The surface this nanobody covers is a stretch of beta strands and adjoining loops on a DUF3237 domain-containing protein from Rhodobacterales. It combines a cluster of hydrophobic side chains with several acidic ones.

Target sequence: MRVTDIGAKAALPKPEIALRAAIRAEIGPAVEFETTHGWTRSVCPITGGVMRGEGLDGMIIPGGADFAQLLPDGSYAIEARYCVRLADGVTVMITNAGRMFPHASGGFQGRTRAAFETPAGPYAWLSEAVFFGTAQSERGDDHTVFIELWEALL

Starting nanobody: EVQLVESGGGVVQPGGSLRLSCAASGFTDSNYIMYWYRQAAGIERELIASISSRGSAYYVDSVKGRFTISRDNSENTMYLQMNSLRAEDTGLYYCAAQPTGKSWVSAEIYWGQGTLVTVSS

Here is the predicted structure of the unmutated complex.
């Protein structure tokens, strides 16, 4: 089940993954309405929070939002956009999109794809890297999302 | 306290029909989506149908045309009419409800206890 089994002359690299950042995002009350097509638009402000990682400590700048859809199957398709001010004063933007499903212990859990936009300089590698994420809410906590960002390495 | 109580399960022959009910209490209004899930032995619980507070229904492919979901908001009750039942429809049927107006972060899903449906000859 490699590309050499279907005609490639050489194998592709096998990726590894590494944890790069953890995020605690703070959210405000959602604005929701059922759309004419039977799914629900849910827009949730991102009001603050923190990011931690080696060389990636920072604070979430208020003003971002998650533009989520509540789907008829009870899952959410999410797309969060927000900026982080890093400890040295540099600002980066994160877009994190994916699917969230109910978890057996309560709350929602899911997997995402994350992308960074950065200025020129020491953080530019973030915009070129491939990240996926895991995200979770916890039962009884209606204002906090926990996220881990994992880099795919070749 | 939110509660969901299913009823109407039983034993039925293939090709037969059953009507399930789910009575909801403890909600402050009718702004919630209601679901039917089923769980066969040894398998994870699966969604089979949903209905919005405005009456928009959704069905998975395996039950389309055989099952009909409905709700009566004045009675806070949801129904599942199951026709043309097959052996593979056997399982524990759960009602669930999810209030709208909250983000996924604060979303809560309330579950009933389940009602058993057995389709056997």
């Amino acid at each position: 089940m490699r590309v050499t089994d279907i005609g490639a002359k050489a194998a592709l690299p096998k990726p590894e993954i590494a944890l790069r950042a953890a995020i605690r995002a703070e959210i405000g009350p959602a604005v929701e309405f059922e759309t004419t097509h039977g799914w629900t638009r849910s827009v949730c402000p991102i009001t603050g929070g923190v990011m931690r990682g080696e060389g990636l400590d920072g604070m979430i700048i208020p003003g971002g939002a998650d533009f989520a859809q509540l789907l008829p199957d009870g899952s959410y398709a999410i797309e969060a956009r927000y900026c982080v001010r890093l400890a040295d004063g540099v600002t980066v933007m994160i877009t994190n999109a994916g699917r969230m499903f109910p978890h057996a212990s309560g709350g929602f859990q899911g997997r995402t794809r994350a992308a960074f936009e950065t200025p020129a300089g020491p953080y530019a590698w973030l915009s070129e890297a491939v990240f996926f994420g895991t995200a979770q809410s916890e039962r009884g906590d209606d204002h906090t999302v926990f996220i881990e960002l994992w880099e795919a390495l070749l | 306290e939110v509660q969901l109580v299913e009823s109407g399960g039983g034993v039925v022959q293939p090709g037969g029909s059953l009507r399930l009910s789910c009575a909801a209490s403890g909600f402050t209004d009718s702004n919630y989506i209601m679901y039917w899930y089923r769980q066969a032995a040894g398998i994870e619980r699966e969604l089979i149908a949903s209905i919005s507070s405005r009456g928009s229904a959704y069905y998975v492919d395996s039950v389309k045309g055989r099952f009909t979901i409905s709700r009566d908001n004045s009675e806070n009750t949801m129904y599942l009419q199951m026709n043309s039942l097959r052996a593979e429809d056997t399982g524990l049927y759960y009602c669930a409800a999810q209030p709208t107006g909250k983000s996924w972060v604060s979303a809560e899903i309330y579950w009933g206890q389940g009602t058993l449906v057995t389709v056997s000859s």

Numbering runs sequentially along each chain, with no antibody scheme applied. Target residues are always identified as such, and all others belong to the binder. At the start, the binder's CDR2 loop lies against target Glu34 and Pro72, while CDR1 meets target Leu70 and Gly74. CDR3 reaches target Glu32 and the hydrophobic cluster around target Tyr76.

All structures here are computed, and each outcome comes from comparing predictions, with nothing measured. Every trial modifies the current lead, meaning the best design so far.

Problem: In trial 1, would Ser52Ile be likely to compromise the binder's hold on the target?

Solution: Probably not; the predicted hold stays about the same. Ser52 in CDR2 hydrogen-bonds to target Glu34. Isoleucine has no hydroxyl to make that bond, but it rests against the same glutamate, so the added packing may offset the loss. The starting design remains the current lead.

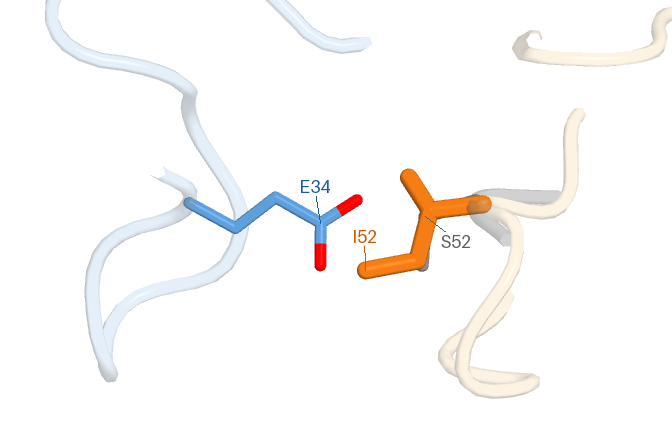
Ser52Ile beside target Glu34, with the old side chain in gray, the new one in orange and the target in blue. The close-ups each come from a single predicted structure, whose polar contacts are dashed; a bond that most other predictions lack is treated as absent in the text.

Problem: Can you tell me whether Arg54Lys with Tyr58Ile, in trial 2, damages the interface?

Solution: Yes, binding is predicted to suffer. In CDR2, Arg54 lies along target Glu34 and hydrogen-bonds to its backbone, while Tyr58 leans on target Pro72. The variant cannot be placed reliably, so its contacts are unknown. Losing an aromatic ring against proline is a plausible cost, but either mutation could be responsible. Neither is kept.

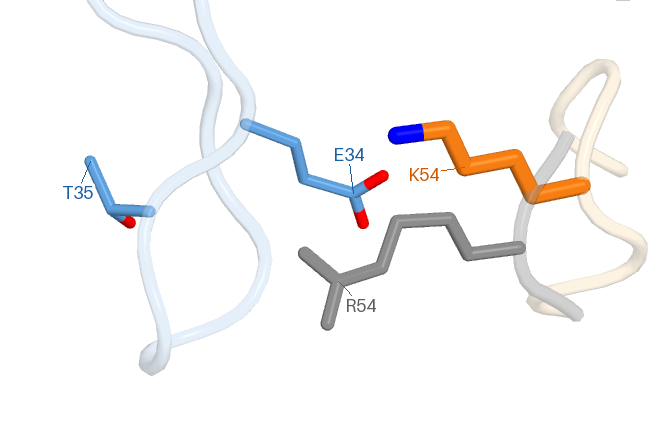
Arg54Lys with target Glu34 and Thr35.

Problem: How does trial 3, Arg54Tyr with Ser103Val, fare compared with the current lead?

Solution: It fares far worse in the prediction. Beforehand, Arg54 contacts target Glu34, and Ser103 in CDR3 touches target Cys44. Afterward, no dependable binding arrangement emerges. Tyrosine removes a positive charge near an acid, and branched valine may crowd the space that serine occupies. This pair cannot separate the two effects, and both mutations are dropped.

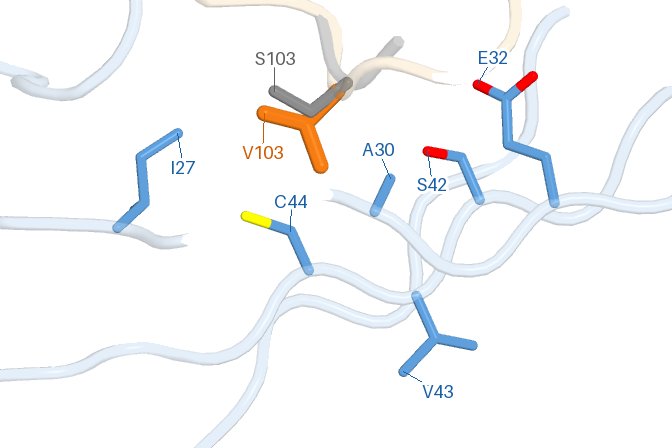
Ser103Val among target Ile27, Ala30, Glu32, Ser42, Val43 and Cys44.

Problem: Following Val105His and Ala107Arg in trial 4, how does the binder compare with the current lead?

Solution: It is predicted to bind far worse. In CDR3, Val105 nestles among target Ile27, Asp142, Thr144 and Val145, and Ala107 meets the rings of target Tyr76 and Phe108. The variant's position on the target is uncertain. Larger, more polar side chains probably suit these largely hydrophobic sites poorly, though neither mutation can be blamed individually. The current lead stands.

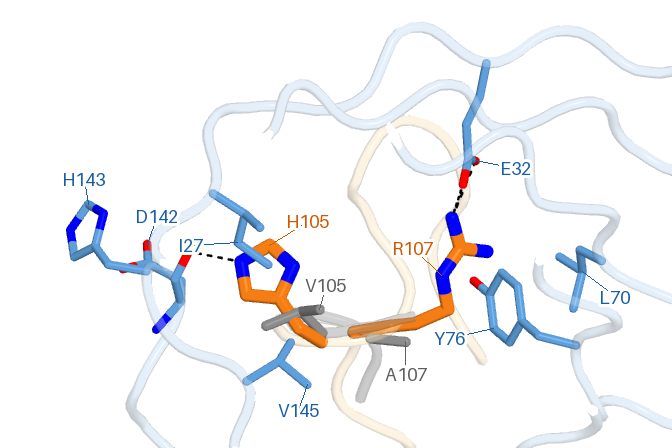
Val105His and Ala107Arg with target Ile27, Glu32, Leu70, Tyr76, Asp142, His143 and Val145.

Problem: Can I order Ser103Arg, the trial 5 variant, without worrying about losing binding?

Solution: No, binding is expected to drop sharply. The small serine fits against target Cys44, whereas the arginine variant yields no trustworthy complex. This time position 103 changes alone, and the likeliest reading is a shortage of room, which a positive charge cannot make up for even on an acidic surface. Arginine is not kept.

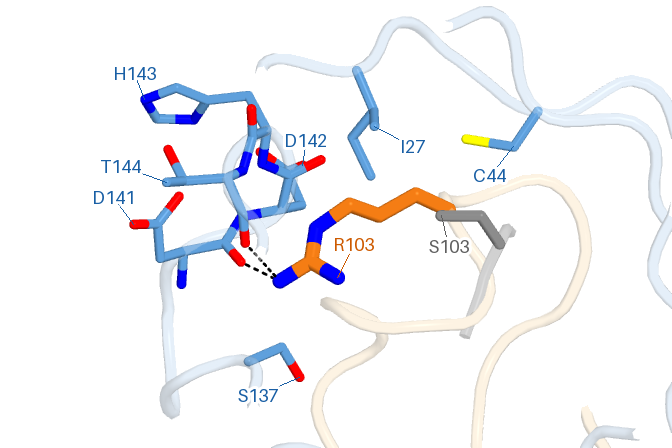
Ser103Arg with target Ile27, Cys44, Ser137 and Asp141 through Thr144.

Problem: Would Tyr58Gln, in trial 6, be likely to loosen the binder's hold?

Solution: Yes, the predicted hold weakens. Tyr58 sits against target Pro72, and with glutamine there the binder has no reliable placement. Aromatic rings pair well with proline, offering a flat face that glutamine lacks. Isoleucine in trial 2 lacks it too, so both results fit a need for the ring. Tyr58 stays.

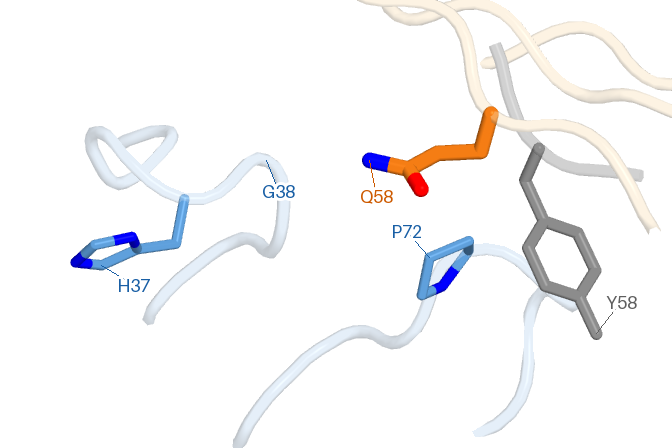
Tyr58Gln near target His37, Gly38 and Pro72.

Problem: Would you be able to say whether Ser56Arg with Gly101Asn, in trial 7, harms the interface?

Solution: No, predicted binding holds about level. In CDR2, Ser56 hydrogen-bonds to target Glu34, while the longer arginine reaches the backbone of target Thr36 with a hydrogen bond and touches target Gly38. Arg54 loses its bond to the backbone of target Glu34. In CDR3, position 101 binds target Glu32 through its main chain, which asparagine also manages. Gains and losses seem to cancel, and the pair is not adopted.

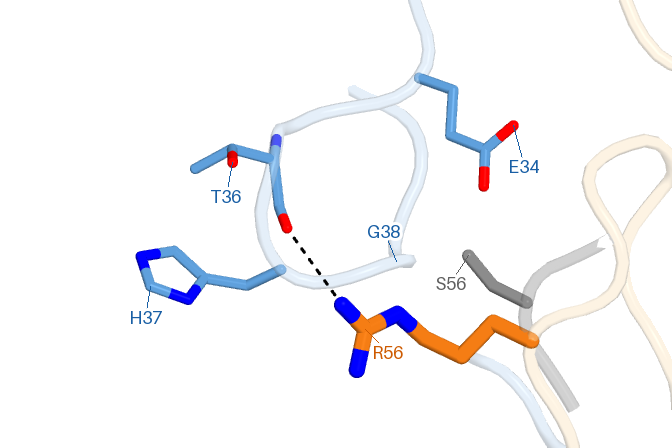
Ser56Arg with target Glu34, Thr36, His37 and Gly38.

Problem: Could you briefly describe how trial 8, Ile33Met with Ser56Tyr, fares against the target?

Solution: It is predicted to fare better than the current lead. In CDR1, Ile33 touches target Leu70, whereas the longer, flexible methionine reaches target Pro72. Tyr56 gives up serine's hydrogen bond to target Glu34, but spreads over target Glu34, Thr36 and Gly38 and bonds to that threonine's backbone. Broader packing may explain the gain, although the credit cannot be divided. Both mutations enter the current lead.

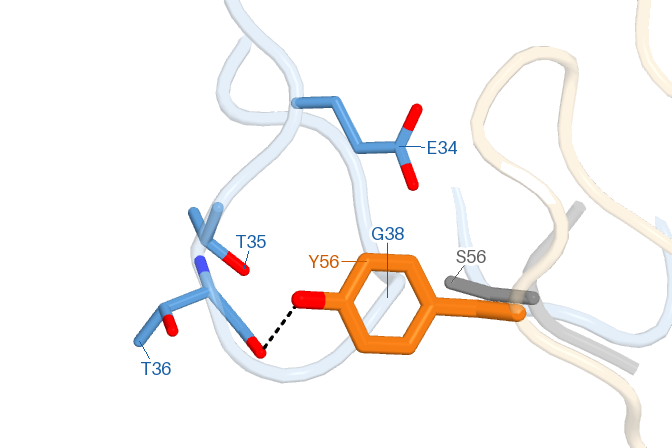
Ser56Tyr with target Glu34, Thr35, Thr36 and Gly38.

Problem: After Tyr35Arg in trial 9, how does binding compare with that of the current lead?

Solution: The modelled binding is better. Tyr35 in CDR1 rests on target Gly74, while arginine lies against target Asp73. Gln98 in CDR3 now touches target Gly74 and hydrogen-bonds to its backbone. A positive charge beside aspartate probably helps, though no salt bridge is seen, and removing the ring may let Gln98 approach. Arg35 is carried forward.

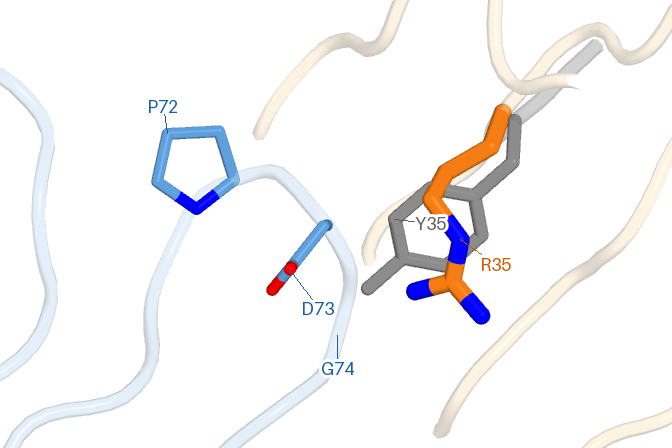
Tyr35Arg beside target Pro72, Asp73 and Gly74.

Problem: For trial 10, can I order Ser50Lys and expect to keep binding?

Solution: No, predicted binding falls steeply. Ser50 in CDR2 hydrogen-bonds to the backbone of target Pro72, and the lysine variant finds no convincing position. A bond from so short a side chain implies a close approach, probably leaving little space for a long, charged one. Ser50 is retained.

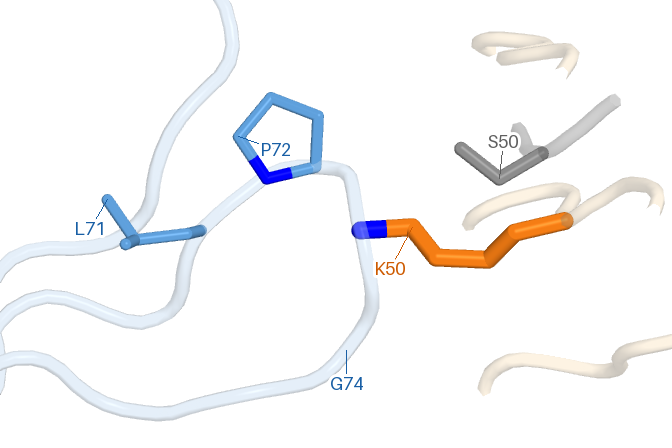
Ser50Lys near target Leu71, Pro72 and Gly74.

Problem: Is Lys102Gly, in trial 11, likely to compromise the hold on the target?

Solution: Yes, the computed hold is weaker. Lys102 in CDR3 only grazes target Ala30, Glu32, Ser42 and Tyr76, and glycine still brushes the first three. Elsewhere, Trp104 and Val105 lose their contacts with target Ser137, while Arg54 gains a salt bridge to target Glu34. These shifts do not clearly explain the result; glycine may make this point of the loop too flexible. Lys102 stays.

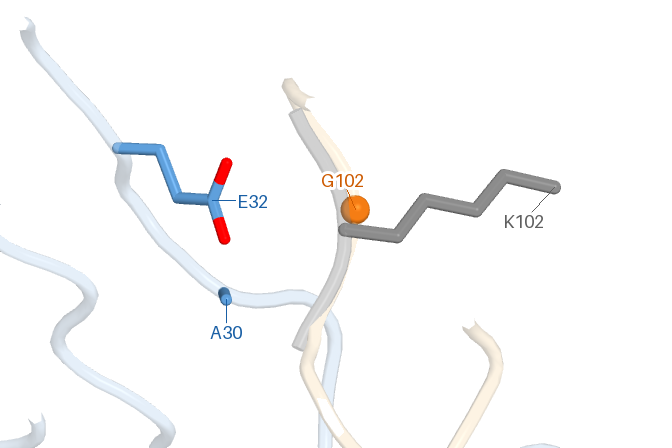
Lys102Gly with target Ala30 and Glu32.

Problem: Can you tell me whether Ser103Gly, in trial 12, damages the interface?

Solution: No, it is predicted to benefit binding. Serine's contact with target Cys44 gives way to a hydrogen bond from the glycine backbone to target Glu32. Having no side chain may let the loop settle closer, consistent with the setbacks involving valine and arginine here. The gain comes despite the loss of a Tyr56 bond to the backbone of target His37. Trp104 and Val105 again let go of target Ser137, suggesting those contacts are dispensable. Gly103 joins the current lead.

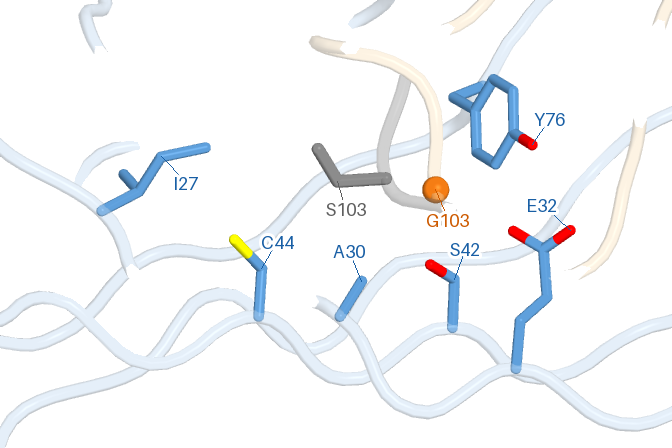
Ser103Gly among target Ile27, Ala30, Glu32, Ser42, Cys44 and Tyr76.

Problem: In short, how does Ser50Trp, the trial 13 variant, fare compared with the current lead?

Solution: It is predicted to fare far worse. Like serine, tryptophan hydrogen-bonds to the backbone of target Pro72, and it also presses on target Pro72 and Asp73. Trp104 regains target Ser137, and Glu108 forms a salt bridge with target Arg139. However, Met33 parts from target Pro72 and Tyr56 from target Gly38. The contacts alone do not explain so large a drop, but as with lysine, bulk here may disturb how the binder sits. The mutation is discarded.

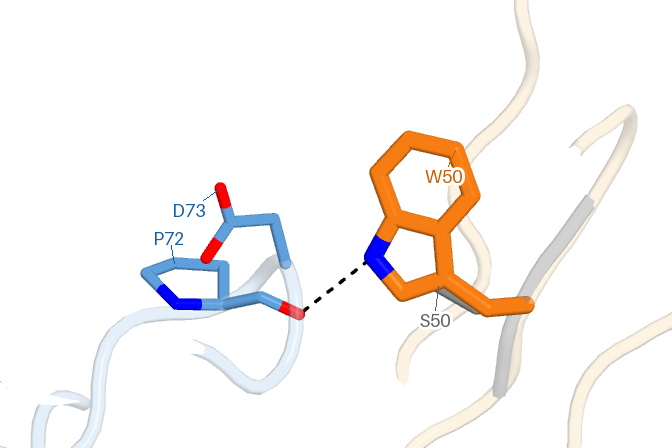
Ser50Trp with target Pro72 and Asp73, the old binder superimposed on the new pose.

Problem: Following Val105Tyr in trial 14, how does the binder compare with the current lead?

Solution: It is expected to bind worse. Valine fits against target Ile27, Asp142 and Val145. Tyrosine keeps the first two, adds target Cys44 and hydrogen-bonds to the backbones of target Gly28 and Ala30, but leaves target Val145. New hydrogen bonds must repay the cost of shedding water, and a compact hydrophobic fit may be worth more here. Val105 remains.

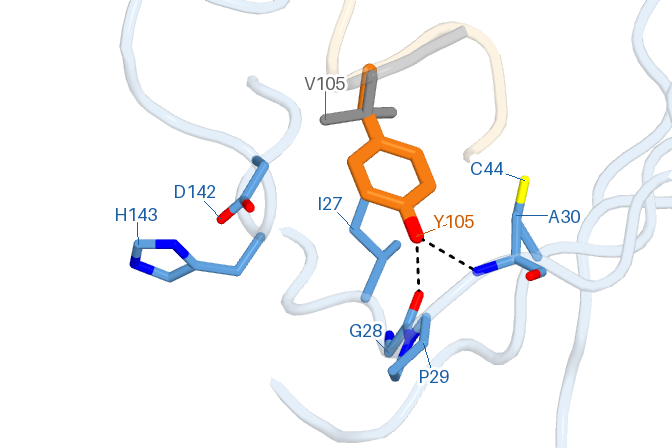
Val105Tyr with target Ile27 through Ala30, Cys44, Asp142 and His143.

Problem: Could I order Tyr56Arg, from trial 15, without fear of losing binding?

Solution: Going by the prediction, yes; binding should hold about steady. Tyrosine touches target Glu34 and Gly38 and bonds to the backbone of target Thr36. Arginine gives up that bond, keeps the glycine contact and forms a salt bridge with target Glu34, while Trp104 regains target Ser137. The two long side chains appear to offer comparable benefits through different chemistry. The current lead keeps Tyr56.

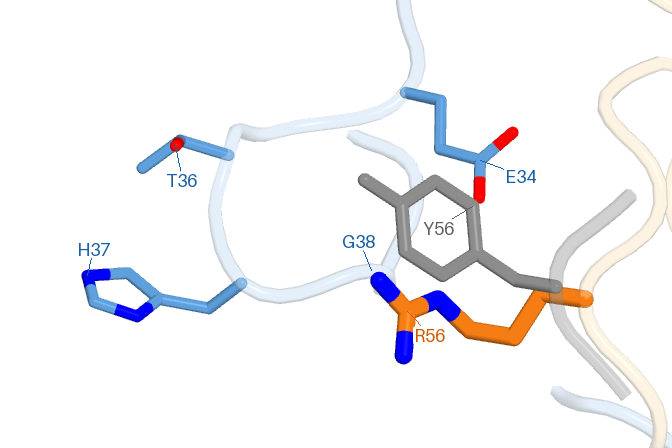
Tyr56Arg with target Glu34, Thr36, His37 and Gly38.

Problem: In trial 16, would Ser52Ile, now made in the updated lead, be likely to weaken the hold?

Solution: Probably not; the modelled hold is again about the same. Serine's hydrogen bond to target Glu34 is replaced by packing against target Glu34 and Gly38. The backbones of Ser53 and Arg54 now bond to that glutamate, which may compensate for the missing hydroxyl. The mutation is not carried forward.

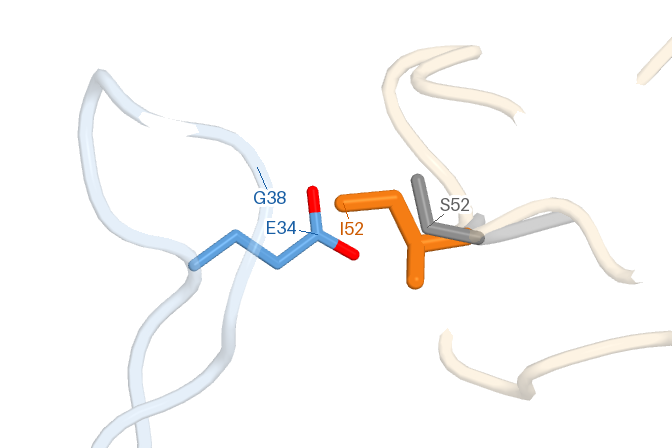
Ser52Ile beside target Glu34 and Gly38.

Problem: Could you tell me whether Arg54Asn, in trial 17, harms the interface?

Solution: No, binding is predicted to hold at a similar level. In the current lead, Arg54 simply lies against target Glu34. Asparagine preserves that contact and adds a hydrogen bond, suggesting that a positive charge is not essential at this position. The current lead is unchanged.

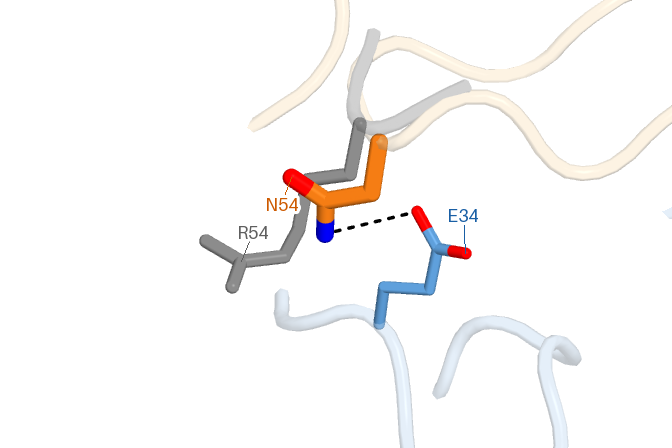
Arg54Asn beside target Glu34.

The best design overall is the one from trial 12, carrying Ile33Met, Tyr35Arg, Ser56Tyr and Ser103Gly. It is predicted to bind far better than the starting nanobody, and its interface is modelled with confidence.

Final sequence: EVQLVESGGGVVQPGGSLRLSCAASGFTDSNYMMRWYRQAAGIERELIASISSRGYAYYVDSVKGRFTISRDNSENTMYLQMNSLRAEDTGLYYCAAQPTGKGWVSAEIYWGQGTLVTVSS

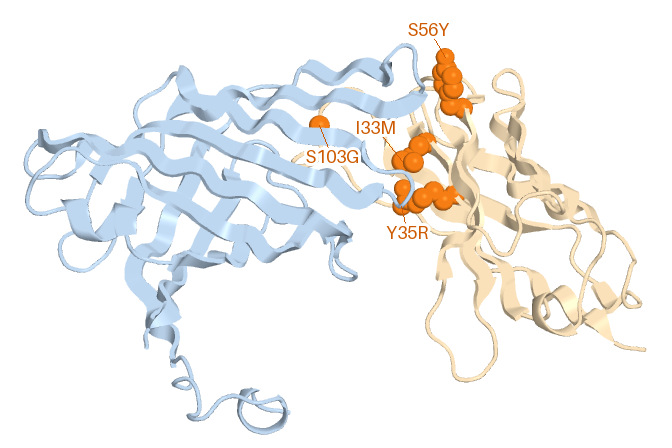
The whole final complex, with the target in pale blue, the binder in pale orange and the side chains that differ from the start as orange spheres.

What does this target want from a binder? The predictions favor a hydrophobic CDR3 centred on Trp104, which contacts target Tyr76, Ile78, Met100, Phe108 and Val145 and hydrogen-bonds to target Asp66, although no trial tests its replacement. Compact Val105 and Ala107 flank it, and Ile109 covers target Pro102. Glycine is favored at 103, where it joins Gly101 in offering backbone hydrogen bonds to target Glu32, but lysine does better than glycine at 102.

Around target Pro72, Asp73 and Gly74, the predictions favor a small serine at 50, an aromatic ring at 58 and arginine at 35, supported by Leu47 and Gln98. Met33 and Tyr56 are favored as a pair. The region facing target Glu34 is more forgiving, accepting serine or isoleucine at 52, arginine or asparagine at 54, and tyrosine or arginine at 56.

The changes the predictions most discourage are bulk at 50 or 103 and larger polar residues at 105 and 107 together, followed by tyrosine at 105, glycine at 102 and loss of the ring at 58. Despite the target's many acids, added positive charge appears useful only where there is room for it.